Biochemist: The target is a bacterial DUF6378 domain-containing protein: MKGKAMLRRAAAVVDARRALYGEPRRSMEAVAKRWSITLGYPVTPAQVVLCLIDLKLARLARDPHHTDSILDVAGYAAVLAEVTR

The starting nanobody, numbered sequentially like the target, is: QVQLVESGGGSVQAGGSLRLSCAASGNVLALVRMGWFRQGPGKEREGVASINPVSGRTYYTDSVKGRFTISQDNAKNTIYLQMNSLKPEDTAMYFCAGSVSFLAGYLGPGDFDYWGRGTQVTVSS

Structural biologist: All structures and binding effects here are predictions, not measurements.

Biochemist: What does S101W/F102L/L103I/D113Y do in the nanobody's CDR3?

Structural biologist: The starting design has no reliable placement on the target, so the old contacts are unknown. This step is predicted to bind worse, and its placement is equally uncertain.

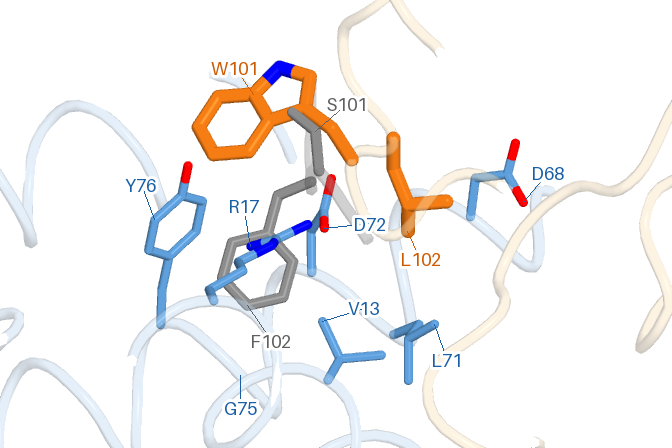
F102L and S101W near target Val13, Arg17 and Asp72, with old side chains gray, new ones orange and target residues blue. Throughout, dashed lines are the polar contacts of just the one model drawn; the text follows the consensus of the predictions, so the two can differ.

Biochemist: And V28D/N52Y/R57T/S101T, across all three CDRs?

Structural biologist: Again the old contacts are unknown. The set is predicted to be damaging, with no dependable structure to explain why.

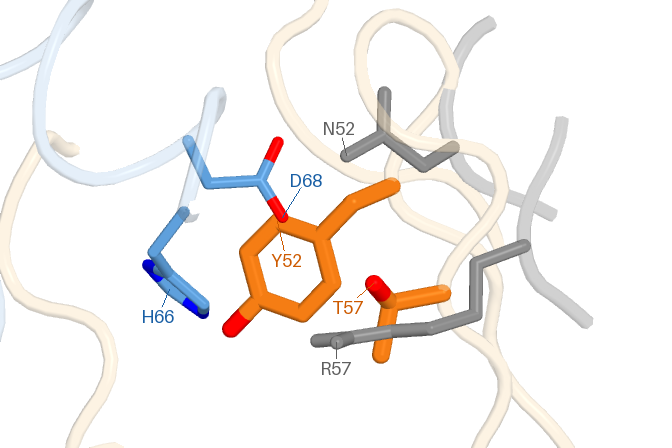
N52Y and R57T with target His66 and Asp68.

Biochemist: What about A30V/L103V, in CDR1 and CDR3?

Structural biologist: Neither original residue has a known partner. Predicted binding is worse and the placement stays unresolved, so the starting design remains the running best.

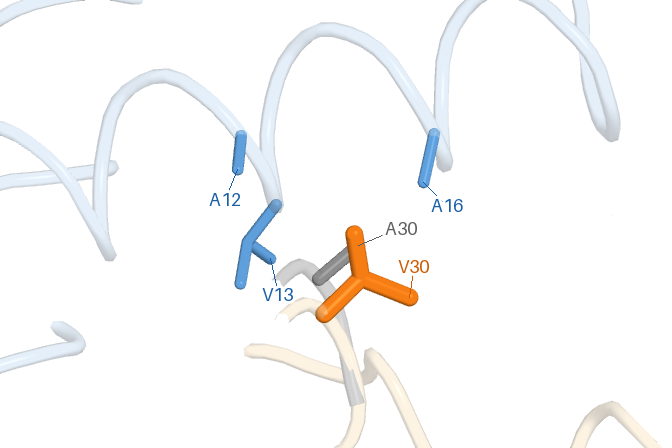
A30V with target Ala12, Val13 and Ala16.

Biochemist: What happens with P53T in CDR2?

Structural biologist: Pro53 has no established contact. The change is predicted to be advantageous and becomes the running best. The nanobody now settles against the target's helices, with Thr53 hydrogen-bonding to target Arg9. Threonine supplies a hydroxyl that proline lacks, and may also free the loop's backbone.

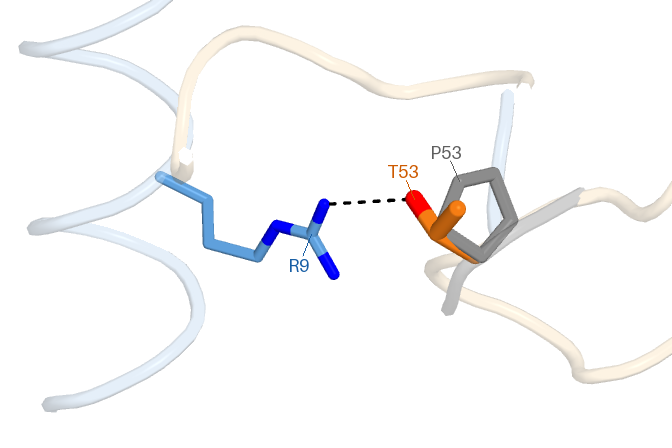
P53T with target Arg9.

Biochemist: From there, A30D/T53V/L103F/D113Q?

Structural biologist: Besides Thr53's bond, Ala30 rests on target Ala12, Leu103 grazes target Lys56, and Asp113 lies against target Leu20 while hydrogen-bonding to Tyr21. The step is predicted to bind far worse, with no reliable placement. Removing the hydroxyl at 53 or putting a charge beside target Ala12 could contribute, but neither is isolated.

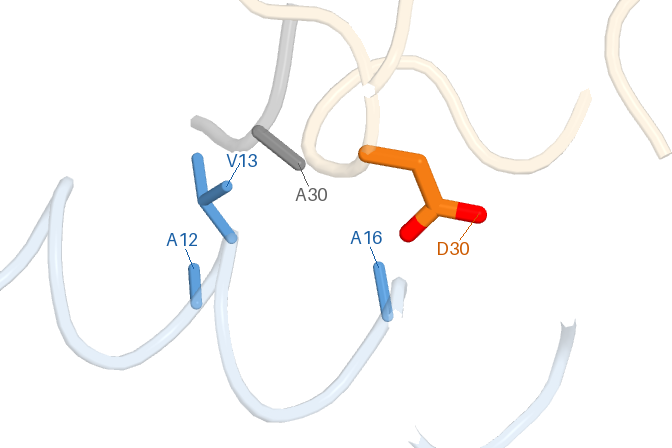
A30D with target Ala12, Val13 and Ala16.

Biochemist: How about L29D/V32L in CDR1?

Structural biologist: Leu29's backbone hydrogen-bonds to target Arg9, and Val32 only just reaches target Arg9, Val13 and Leu71. This pair is predicted to bind better and is carried forward. Asp29 keeps the backbone bond, lies against Arg9 and forms a salt bridge with target Arg8. The longer Leu32 nestles against Val13 and Leu71, and the nanobody's Ala30 also reaches Val13. Charge pairing and fuller hydrophobic contact may both help.

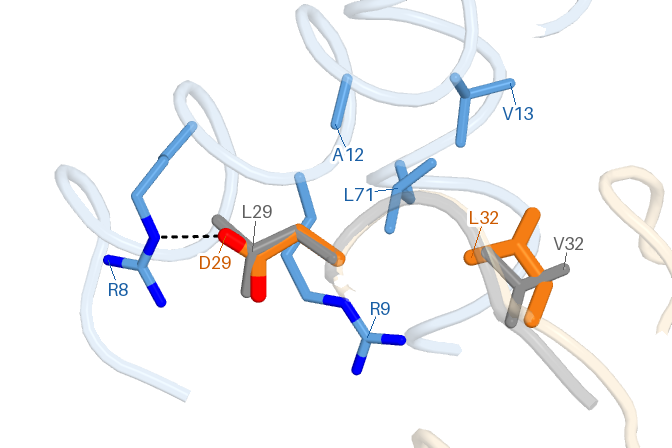
L29D and V32L with target Arg8, Arg9, Val13 and Leu71.

Biochemist: And V54T in CDR2?

Structural biologist: Val54 sits against target Met1 and Thr67. The change is predicted to be strongly damaging, and the placement becomes uncertain. Swapping a methyl for a hydroxyl may cost nonpolar contact in this version of the loop.

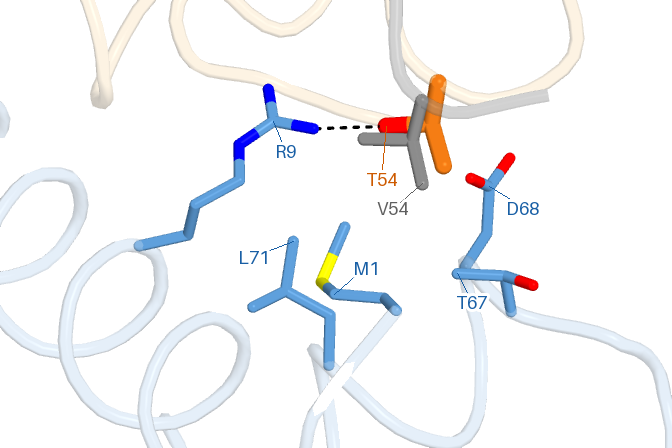
V54T with target Met1, Thr67 and Asp68.

Biochemist: What does S101N/Y114R do in CDR3?

Structural biologist: Ser101 brushes target Arg17, and Tyr114 leans on target Leu20. Predicted binding is much worse, without a trustworthy placement. Arginine may cover leucine less well than an aromatic ring does, though Asn101 could also be responsible.

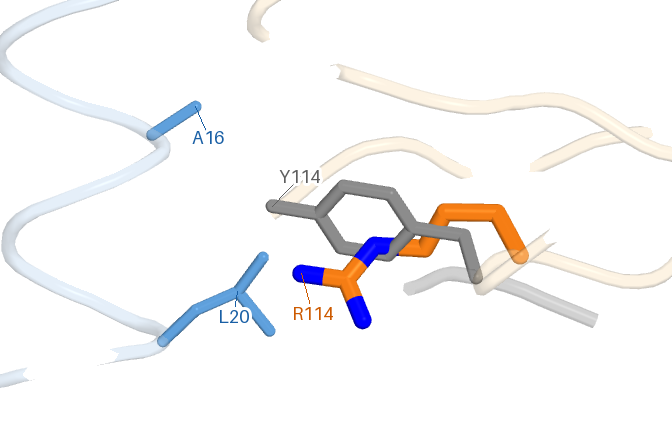
Y114R with target Ala16 and Leu20.

Biochemist: And L31D in CDR1?

Structural biologist: Leu31 hydrogen-bonds to target Arg9 through its backbone. The change is predicted to be very damaging, leaving the placement unresolved. Aspartate could make the same backbone bond, so contacts don't explain this; leucine may support the loop's shape.

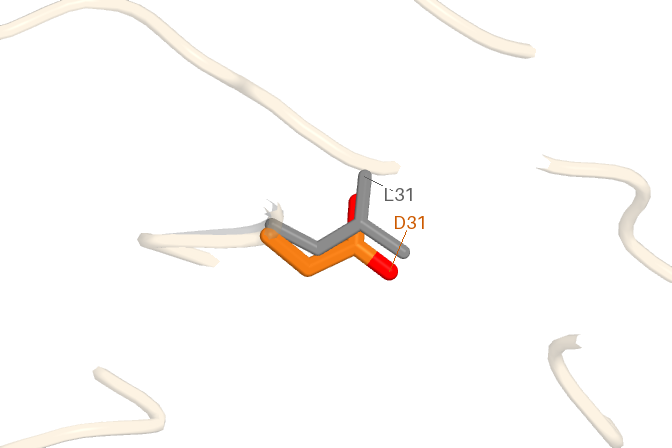
L31D, with no target residue close enough to draw.

Biochemist: What about F102H/D113E in CDR3?

Structural biologist: Phe102 lies against target Asp68 and Leu71, while Asp113 meets target Leu20 and Tyr21. The step is predicted to be advantageous, giving a new running best. His102 stays against Asp68 and hydrogen-bonds to its backbone and to target Asp72. Glu113 keeps aspartate's contacts, including the Tyr21 hydrogen bond. A polar ring plausibly suits this acidic patch, although the two changes aren't separated.

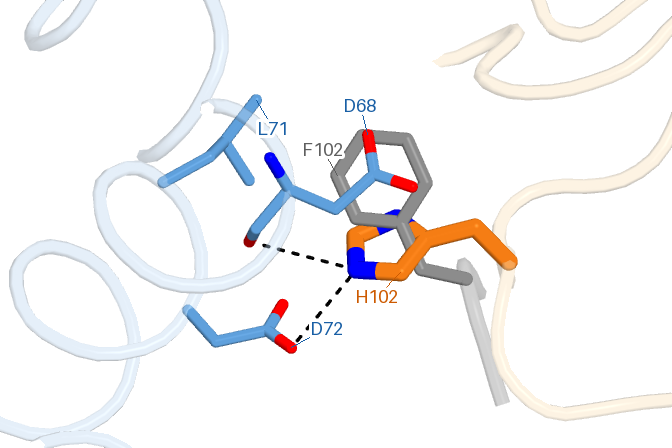
F102H with target Asp68, Leu71 and Asp72.

Biochemist: And G108D, also in CDR3?

Structural biologist: Gly108 makes no lasting contact with the target. The change is predicted to be tolerated, with binding about the same, and isn't kept. Aspartate finds no partner either, which probably explains it.

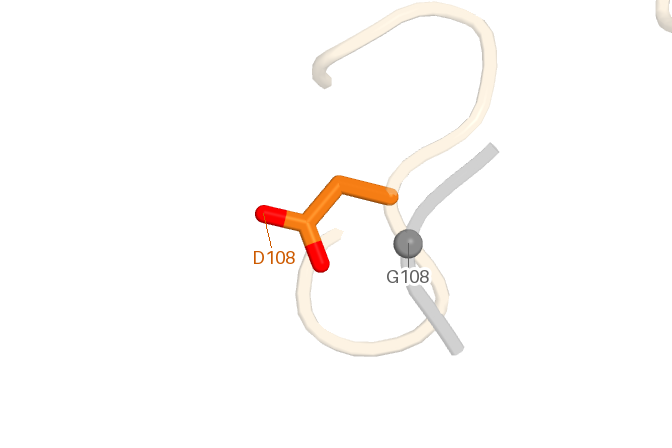
G108D, with no target residue near enough to show.

Biochemist: How does N52R/V100I/L103F/Y114M fare?

Structural biologist: In CDR2, Asn52 hydrogen-bonds to target Asp68. In CDR3, Val100 touches target Ala16, Leu103 skims Lys56 and Tyr114 covers Leu20. The combination is predicted to bind worse. Arg52 does form a salt bridge with Asp68, Ile100 extends to target Arg17 and Leu20, and Phe103 meets target Lys56 and Tyr76. But Met114 scarcely reaches Leu20, and His102 loses its bond to Asp68's backbone. Those losses may outweigh the gains.

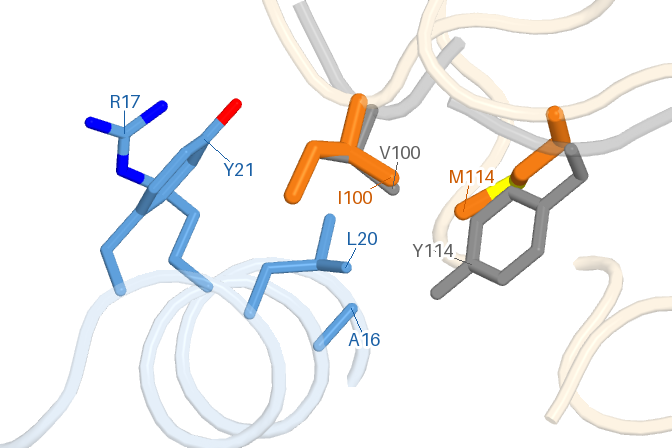
V100I and Y114M with target Ala16, Arg17 and Leu20.

Biochemist: And V54T/F112Y?

Structural biologist: Val54 now rests on target Thr67, while Phe112 in CDR3 has no steady partner. The pair is predicted to be damaging. Thr54 touches target Met1 and Thr67 and hydrogen-bonds to Arg9, and Tyr112 stays out of contact. The contacts don't account for the decline.

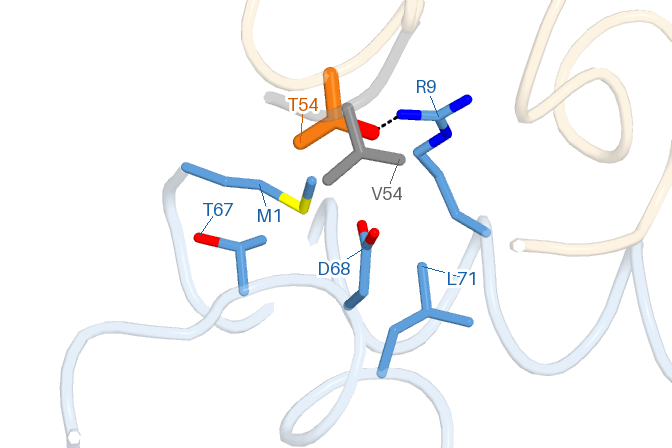
V54T with target Met1, Arg9 and Thr67.

Biochemist: What about N52S/V54T/R57N/L103R?

Structural biologist: Asn52 bonds to target Asp68, Val54 touches Thr67 and Leu103 grazes Lys56, while Arg57 in CDR2 has no steady partner. This step is predicted to bind better and becomes the running best. Thr54 takes over the hydrogen bond to Asp68. Ser52, Asn57 and Arg103 make no lasting contacts, and Val100 leaves target Ala16. Perhaps threonine helps only when a smaller residue at 52 vacates Asp68, which would fit its earlier predicted losses, but no single change can be credited.

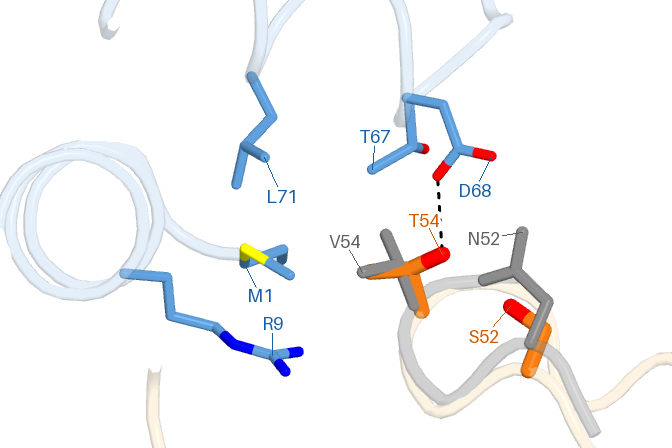
V54T and N52S with target Arg9, Thr67 and Asp68.

Biochemist: And N27L/H102Y?

Structural biologist: Asn27, in CDR1, sits against target Ala12 and hydrogen-bonds to its backbone. His102 lies on target Asp68 and bonds to Asp72. The predicted result is far worse binding. Leu27 spreads over target Ala12, Asp15 and Ala16, and Tyr102 lies against target Val13, Asp72 and Tyr76, but neither keeps its hydrogen bond. Val100 also loses its contact with target Leu20. Extra bulk seems a poor substitute for those polar contacts.

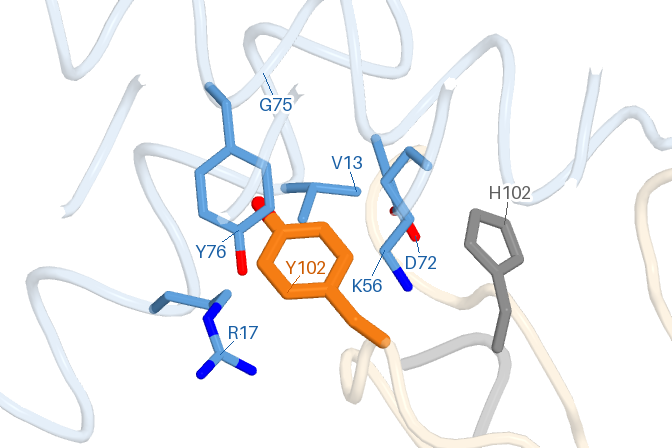
H102Y with target Val13, Asp72 and Tyr76, the old binder overlaid on the new pose.

Biochemist: What does N27F/Y114W do?

Structural biologist: Asn27 has its bond to target Ala12, and Tyr114 covers target Leu20. The step is predicted to be severely damaging. Phe27 touches target Ala12, Asp15 and Ala16 without the hydrogen bond, and Trp114 spans Ala16 and Leu20. Val100 gains target Arg17, but Ala30 loses Val13. The larger rings may nudge CDR1 out of its close fit.

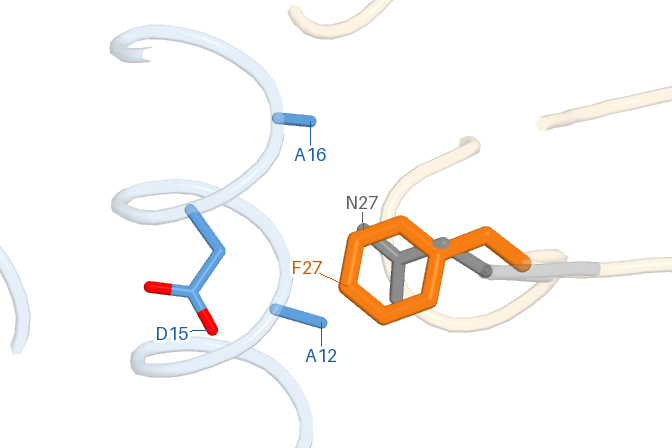
N27F with target Ala12, Asp15 and Ala16.

Biochemist: And N27D/H102N?

Structural biologist: The old residues hydrogen-bond to target Ala12 and Asp72, respectively. Predicted binding is again much worse. Asn102 keeps histidine's contacts and adds a bond to target Asp68's backbone, but Asp27 loses steady contact and Ala30 slips off target Val13. Like leucine and phenylalanine, aspartate lacks a side-chain donor for a backbone carbonyl. That points to position 27, although it never changes alone.

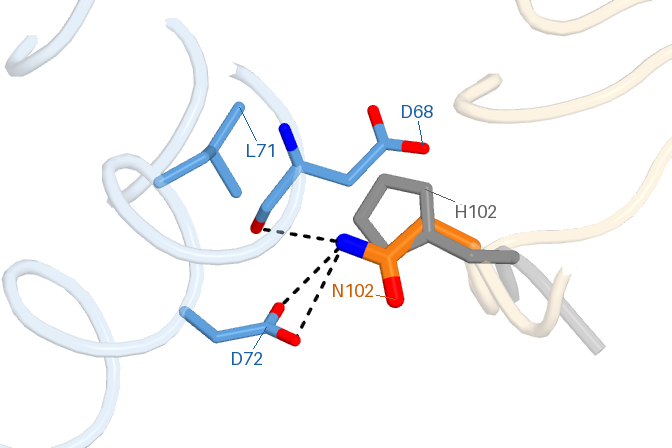
H102N with target Asp68, Leu71 and Asp72.

Biochemist: How about D29E/L32F?

Structural biologist: Asp29 lies against target Arg8 and Arg9, forming a salt bridge with the former, and Leu32 contacts target Val13 and Leu71. The pair is predicted to bind far worse. Glu29 retains only the backbone bond to Arg9, while Phe32 touches the same partners as leucine. Glutamate may be too long for the salt bridge, or the ring too bulky.

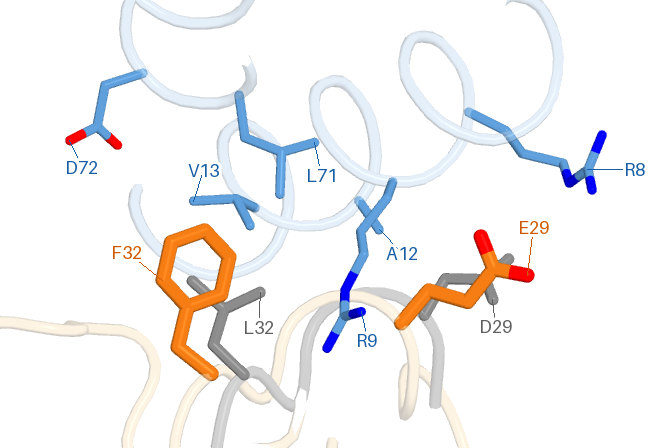
D29E and L32F with target Arg8, Arg9, Val13 and Leu71.

Biochemist: Which design is best overall?

Structural biologist: The one carrying L29D/V32L/N52S/P53T/V54T/R57N/F102H/L103R/D113E. It is predicted to bind far better than the start, with moderate confidence in its interface: QVQLVESGGGSVQAGGSLRLSCAASGNVDALLRMGWFRQGPGKEREGVASISTTSGNTYYTDSVKGRFTISQDNAKNTIYLQMNSLKPEDTAMYFCAGSVSHRAGYLGPGDFEYWGRGTQVTVSS

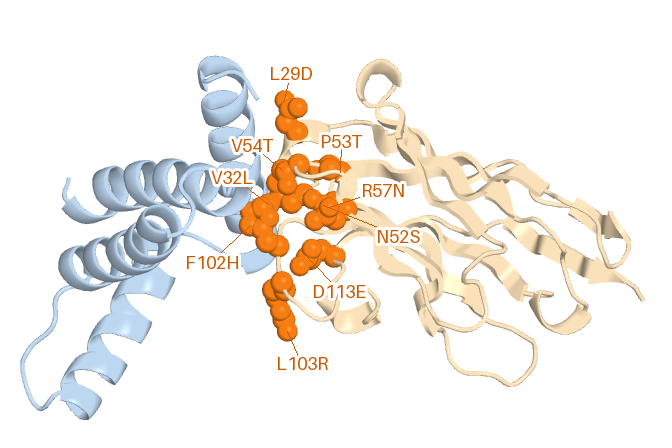
The final complex, with the target pale blue, the binder pale orange and changed side chains as orange spheres.

Biochemist: So what does this target want from a binder?

Structural biologist: The predictions favor a close-fitting CDR1: a hydrogen-bond donor such as Asn27 for target Ala12, a short acid at 29 for target Arg8, a small Ala30, leucine at 31, and Leu32 against target Val13 and Leu71. In CDR2, they favor a hydroxyl at 53 for target Arg9, and one at 54 for target Asp68 only alongside the accompanying changes. In CDR3, they favor a polar His102 at target Asp68 and Asp72, with Val100, Glu113 and Tyr114 around target Leu20, and the acid bonding to Tyr21.

They argue against aspartate at 31, replacing Asn27 or Tyr114, and trading hydrogen bonds or salt bridges for bulk. Most of these preferences come from grouped changes, so individual assignments remain inferences.